# Substitutions in a minibinder for the flagellar secretion chaperone FliS

Target, FliS: MQVMVNKKAMEGYGRGAIESEVNYASPYRIIQMLMEGALARVATAKGCIARNEIAEKGHQISWCIRIVEGLKTSLDAEKGGEIAANLDSLYDYITRRLLEANVSNDVAILDEVTKLLEEIKAGWDGIPPEFH

Starting binder: SRRRRRFRELFEELVEKVREAFERGEPRFALLYALAVVLKLGDAYGDDGSPEVVEGMKRLLDVILELLEKYGVDSPTFRETVEEMKDEL

In silico complex, binder last:
């Protein structure tokens, strides 16, 4: 159950963890990993704001934006129709809020982004295994 | 050194997996897979400024750019994102 993943980087463990996480990941799992990464980056940025580590906060928000842009770019408007269009608009909104939070250091905006990303992820996580 | 050899082997293996993803002809998945690889490397080694880590990350990003062009993935936003990541290293 829980895994207190540590951290980075115990040499052998770091390499094994990366290989395990990416070499055999399904497309379904890859998207989960990206959403987990975006949420982790927002959480870290909030901690950075609390500790007045503004440069590192900017780094974390920038990484989150990169992940969200990748998710947006991967949407297939032809196959996804209205759902893909709605997600595209939502990812655009999330990016704008992240940019604003980066300027203002407003944790409430990061809380809003967390909630939106969690809702998207919950929808993804709920897809039945037979459709993975 | 042993650390350098481990990183070289790791990056070479990951580069090959990214190439395989593009070769399967699913460019949207290959793009996501490449992003996930870069994310996990950043999580594991992002604070490590050593030359072998920096060089490995730059090589992986260069390969991603090469594959985007080779397989005709027309995503200027993602290409710009990869170029920005590389410039920050």
């Amino acid at each position: 159950m829980q895994v207190m993943v540590n951290k980075k980087a115990m040499e052998g463990y770091g390499r094994g963890a990366i290989e395990s996480e990416v070499n055999y990941a399904s497309p379904y799992r890859i998207i989960q990993m990206l959403m987990e990464g975006a949420l982790a980056r927002v959480a870290t940025a909030k901690g950075c704001i609390a500790r007045n580590e503004i440069a590192e906060k900017g780094h974390q928000i920038s990484w989150c934006i990169r992940i969200v842009e990748g998710l947006k770019t991967s949407l297939d408007a032809e196959k996804g129709g209205e759902i893909a269009a709605n997600l595209d608009s939502l990812y655009d909104y999330i990016t704008r809020r992240l940019l604003e939070a980066n300027v203002s250091n407003d944790v409430a905006i990061l809380d809003e982004v967390t909630k939106l990303l969690e809702e998207i992820k919950a929808g993804w996580d709920g897809i039945p295994p037979e459709f993975h | 050194s042993r650390r350098r050899r481990r990183f070289r082997e790791l990056f070479e293996e990951l580069v090959e997996k990214v190439r395989e993803a593009f070769e399967r002809g699913e460019p949207r998945f290959a793009l996501l897979y490449a992003l996930a690889v870069v994310l996990k490397l950043g999580d594991a080694y992002g604070d490590d400024g050593s030359p072998e880590v920096v060089e490995g990350m730059k090589r992986l990003l260069d390969v991603i750019l090469e594959l985007l062009e080779k397989y005709g993935v027309d995503s200027p936003t993602f290409r710009e994102t990869v170029e920005e990541m590389k410039d920050e290293l």

Every structure and binding effect described here is predicted by computation, not measured.

## Along the binder's first two helices

Step 1. The starting binder is the baseline. Its R28 hydrogen-bonds to the backbone of target T73 and L75, while A44 and Y45 lie near target I18. Are R28Q, A44V and Y45F together good or bad for binding?

Prediction: Bad. V44 and F45 both meet I18, but Q28 only rests against T73. The lost backbone bonds may contribute.

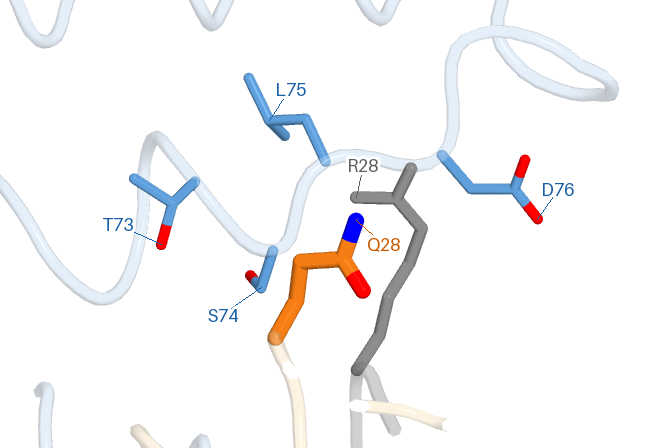
R28Q near target T73 to D76, with the old side chain gray, the new one orange and target residues blue. Here and below, any dashes link polar atoms that lie close in one sampled model; some don't hold up in repeat predictions, and the text doesn't count them.

Step 2. Binder E13 sits near the like-charged target E19, A36 against target I30 and L34, and L39 against target W63 and I67. If built, would an E13Y, A36S, L39F variant beat the baseline?

Prediction: Probably not; it would fall short. Y13 removes the repulsion and F39 adds contacts, but S36 only grazes I30 and M33. A hydroxyl may suit that nonpolar patch poorly.

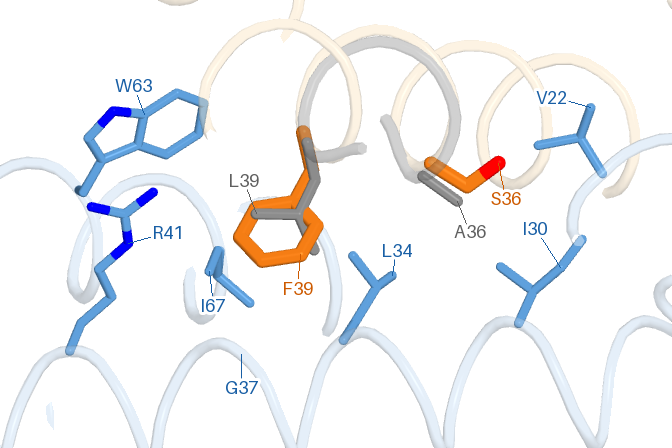
L39F and A36S near target I30, L34, W63 and I67.

Step 3. Binder K17, in helix 1, rests against target N23. Would binding be better or worse after K17L?

Prediction: Much worse. The complex no longer has a reliable modelled arrangement. This substitution stands alone, suggesting that the position needs a long side chain with a polar tip.

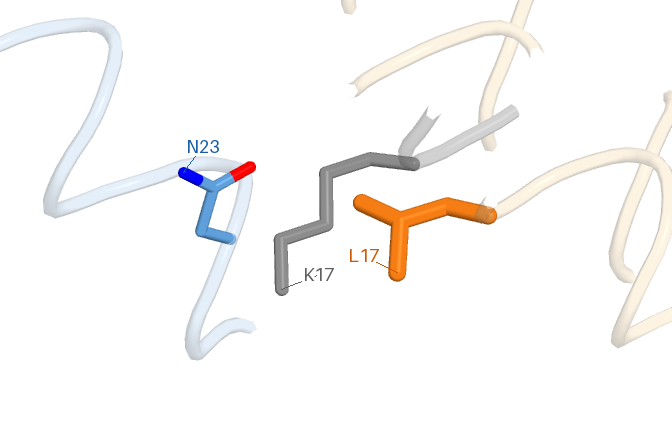
K17L beside target N23.

Step 4. Binder K17 meets target N23, V37 meets target V22, and L41 brushes target I18. Do K17Y, V37I and L41F help or hurt?

Prediction: They hurt badly. I37 and F41 contact V22 and I18, but Y17 leaves N23 and only skims A25. Losing lysine is a plausible cause, given step 3.

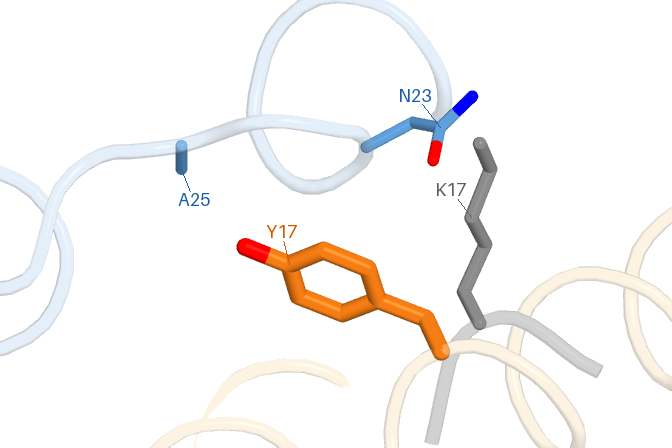
K17Y near target N23 and A25.

Step 5. Binder L10 lies against target R15 and E19, R28 bonds to the target backbone, and F78 has no stable partner. Would a binder with L10K, R28Y and F78H outdo the baseline?

Prediction: Probably not; it would fall far short. No dependable pose emerges. K10 could be repelled by R15, and tyrosine cannot reproduce arginine's hydrogen bonding, but neither effect is isolated.

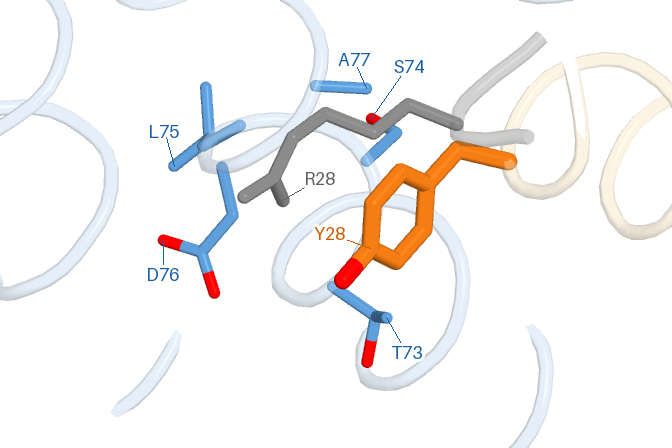
R28Y beside target T73 to A77.

Step 6. Binder Y45, in helix 2, leans on target I18. Does Y45H strengthen or weaken binding?

Prediction: It weakens it greatly. H45 loses I18 and only brushes target E11. The smaller, more polar ring probably covers isoleucine poorly.

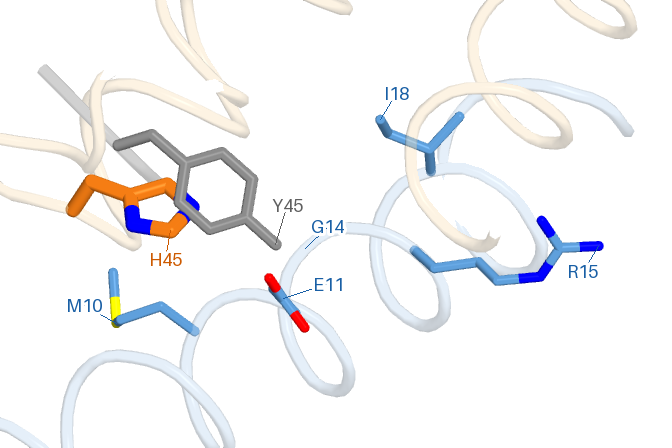
Y45H near target E11 and I18.

## The middle of helix 2

Step 7. Binder A36 faces target I30 and L34, L39 faces target W63 and I67, and L41 grazes target I18. Are A36D, L39I and L41R good or bad for binding?

Prediction: Very bad. The binder's placement becomes uncertain. D36 and R41 bring charges toward nonpolar surfaces, where shedding water would probably be costly.

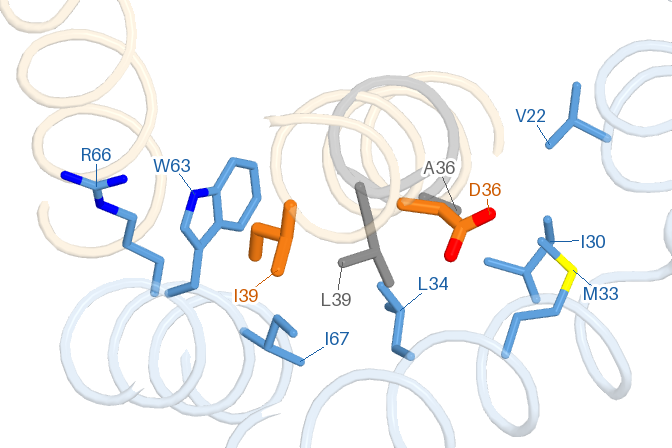
L39I and A36D, laid onto the baseline's pose, near target I30, L34, W63 and I67.

Step 8. Binder L35 contacts target L34, L39 contacts target W63 and I67, and E84 lightly touches target R66. Would L35F, L39A and E84L together beat the baseline?

Prediction: Probably not, by a wide margin. No trustworthy complex is modelled. Alanine may leave a cavity, phenylalanine may crowd its neighbours, and L84 gives up a charge complementary to R66.

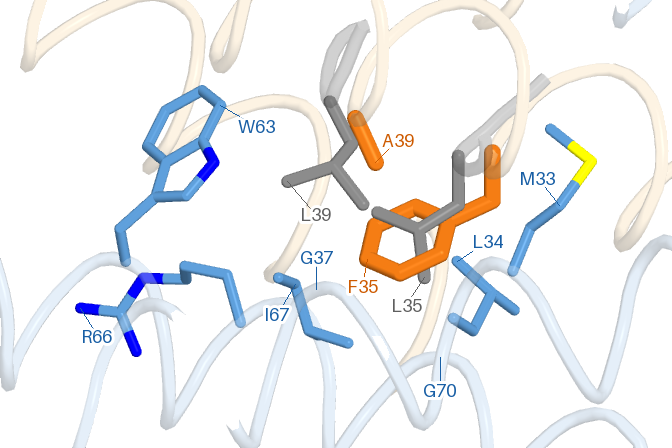
L35F and L39A near target L34, W63 and I67.

Step 9. Binder L32 nestles among target I31, L34, L71 and S74, with L35 also on L34 and V37 on target V22. Would binding be better or worse after L32V, L35R and V37Y?

Prediction: Far worse. Again no pose is convincing. Shortening one side chain, charging another and enlarging a third probably spoils a close hydrophobic fit.

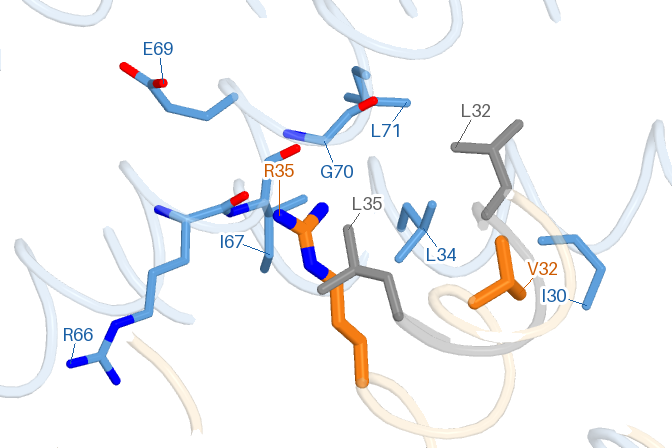
L32V and L35R, laid onto the baseline's pose, near target L34, I67 and L71.

Step 10. Binder K40 lies along target M33 and forms a salt bridge with target E21. Is K40M helpful or harmful?

Prediction: Very harmful. M40 contacts I18, V22 and M33, but the salt bridge goes, as does binder V38's contact with target W63. The added nonpolar contact apparently cannot replace lysine's charged tip.

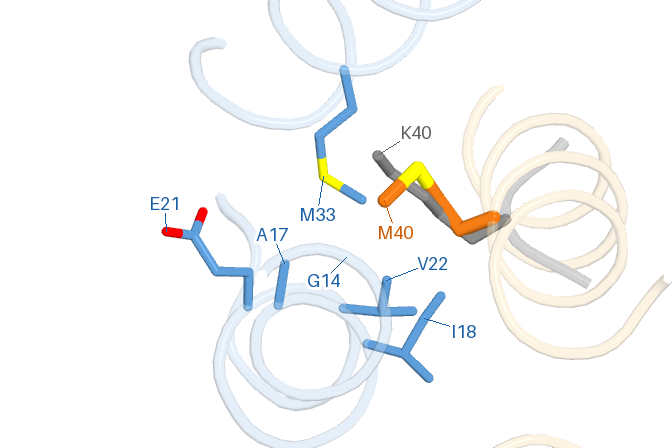
K40M among target I18, E21, V22 and M33.

## Around target N23

Step 11. Binder K17 touches target N23 without a hydrogen bond. If built, would the K17R variant beat the baseline?

Prediction: Most likely, yes, and by a lot. R17 keeps the contact and hydrogen-bonds to N23's backbone. Binder Y33 trades its bond to V22's backbone for one to N23, and binder L31 gains target T73. Arginine's reach and broad hydrogen-bonding tip probably anchor this edge. K17R joins the baseline.

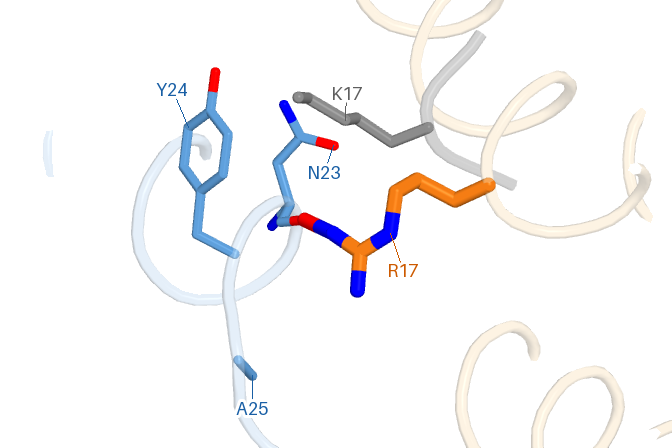
K17R beside target N23, Y24 and A25.

Step 12. In this baseline, binder R17 holds target N23, and F78 touches target T73. Binder K40 lies against target V22 and M33, near the like-charged target R29. Would the binder hold FliS more tightly or less after R17I, K40Q and F78Y?

Prediction: Much less tightly. The model finds no reliable placement. Isoleucine cannot make R17's hydrogen bond, a likely contributor that echoes step 3.

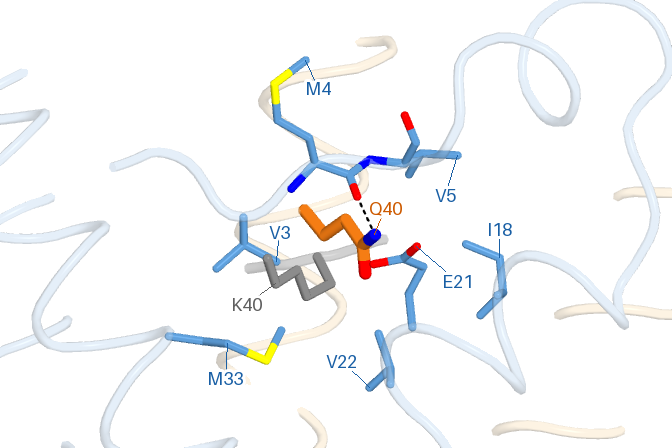
K40Q near target I18, E21, V22 and M33.

Step 13. Binder L14 and R17 both meet target N23, and A36 meets target I30. Are L14S, R17W and A36L good or bad for binding?

Prediction: Very bad. S14 loses its contact, while W17 spreads over I18, E19, V22 and N23, and L36 over V22, I30, M33 and L34. The extra bulk apparently fails to replace the backbone bond, and may itself crowd the interface.

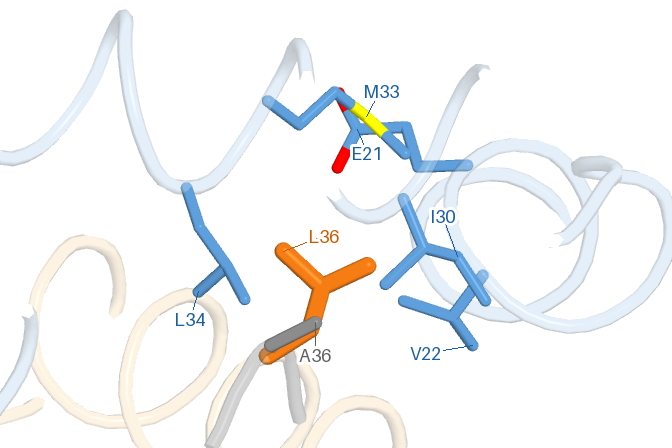
A36L among target V22, I30, M33 and L34.

Step 14. Binder L14 rests against target N23. Would a binder carrying L14A alone outdo the baseline?

Prediction: Probably not; they would be about even. A14 has no lasting target contact, and binder E13 loses a hydrogen bond to N23. Both interactions seem dispensable here. The baseline keeps L14.

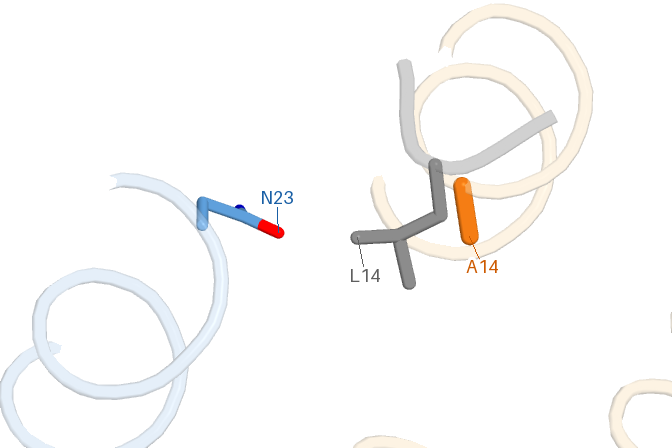
L14A beside target N23.

## Helix 4 and the flanks of the interface

Step 15. Binder E13 and Y33 hydrogen-bond to target N23, and Y33 also covers target V22. Binder E88 bonds to target S62 and touches W63. Is binding better or worse after E13P, Y33R and E88R?

Prediction: Far worse. R33 bonds to the backbone of V22, N23 and A25, and R88 pairs with target E56, while P13 makes only glancing contact. The new bonds do not explain the decline; proline may disrupt helix 1.

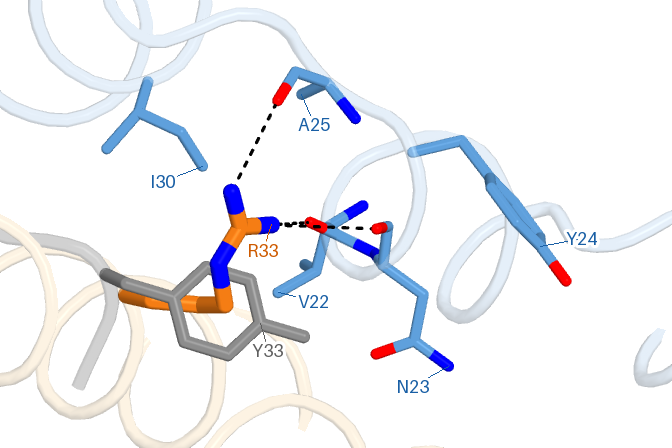
Y33R near target V22, N23 and A25.

Step 16. Binder R28 touches target S74 and D76 and bonds to L75's backbone. Binder M57, in helix 3, has no stable target contact, and M85 skims target W63 and R66. Are R28K, M57L and M85I good or bad for binding?

Prediction: Good. K28 keeps S74 and the L75 bond, I85 settles against W63, and binder T81 gains target T73. L57 stays clear of the target. Firmer packing against tryptophan may help, though no substitution can be credited alone. All three join the baseline.

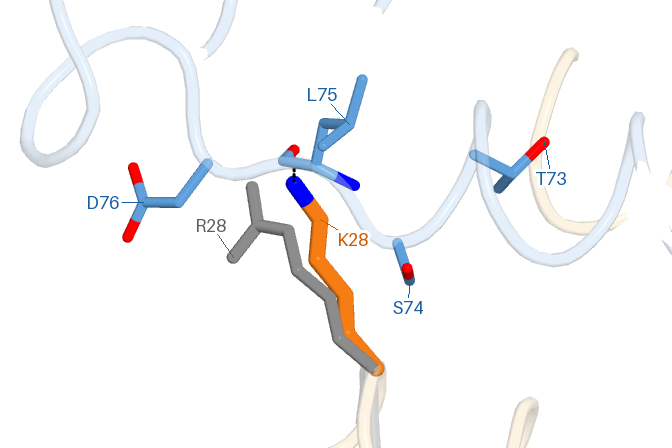
R28K beside target T73 to D76.

Step 17. Binder Y33 contacts target V22, and A44 has no steady partner. Binder E88 bonds to target S62 and lies against W63 and R66. Would a Y33F, A44G, E88L variant beat the baseline?

Prediction: Probably not; it would fall short. F33 adds contacts with N23 and I30, and L88 keeps its neighbours but loses the hydrogen bond. That loss, or glycine loosening helix 2, may be responsible.

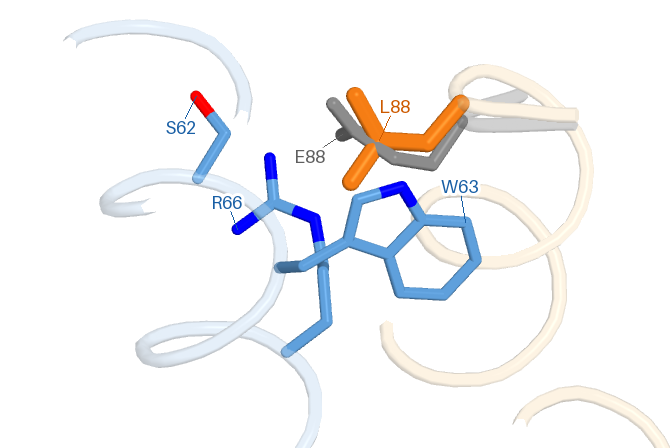
E88L near target S62, W63 and R66.

## What FliS wants from a binder

The best design comes from step 16. It carries K17R, R28K, M57L and M85I and is predicted to bind far better than the starting binder.

Final binder: SRRRRRFRELFEELVERVREAFERGEPKFALLYALAVVLKLGDAYGDDGSPEVVEGLKRLLDVILELLEKYGVDSPTFRETVEEIKDEL

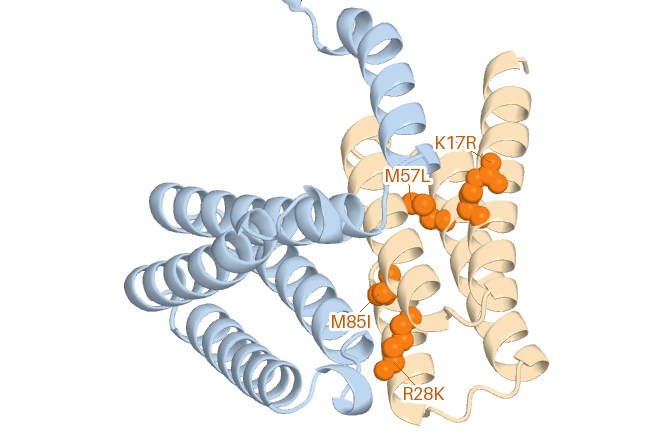
The final complex, with the target pale blue, the binder pale orange and side chains that differ from the start as orange spheres.

The predictions favor a hydrophobic centre on binder helix 2. F29, L32, L35, A36, V38 and L39 cover target P27, I30, I31, L34, W63, I67 and L71, while binder Y33 and L41 meet target V22 and I18. On helix 4, binder I85 lies against target W63.

Around that centre, they favor polar side chains with specific partners. Arginine at binder position 17 gives the clearest predicted gain, although its bond to target N23 is not a steady feature of the final model. Lysine or arginine at 28 reaches target L75's backbone. Binder D43 and E84 pair with target R41 and R66, and E88 bonds to target S62. Lysine is preferred over methionine at binder position 40 and tyrosine over histidine at 45, whereas 14 tolerates alanine.

The predictions argue against nonpolar or aromatic residues at 17 and, less certainly because those substitutions came in groups, against charges or large size changes in the centre and proline or glycine within the helices. More contacts alone do not make a better predicted binder.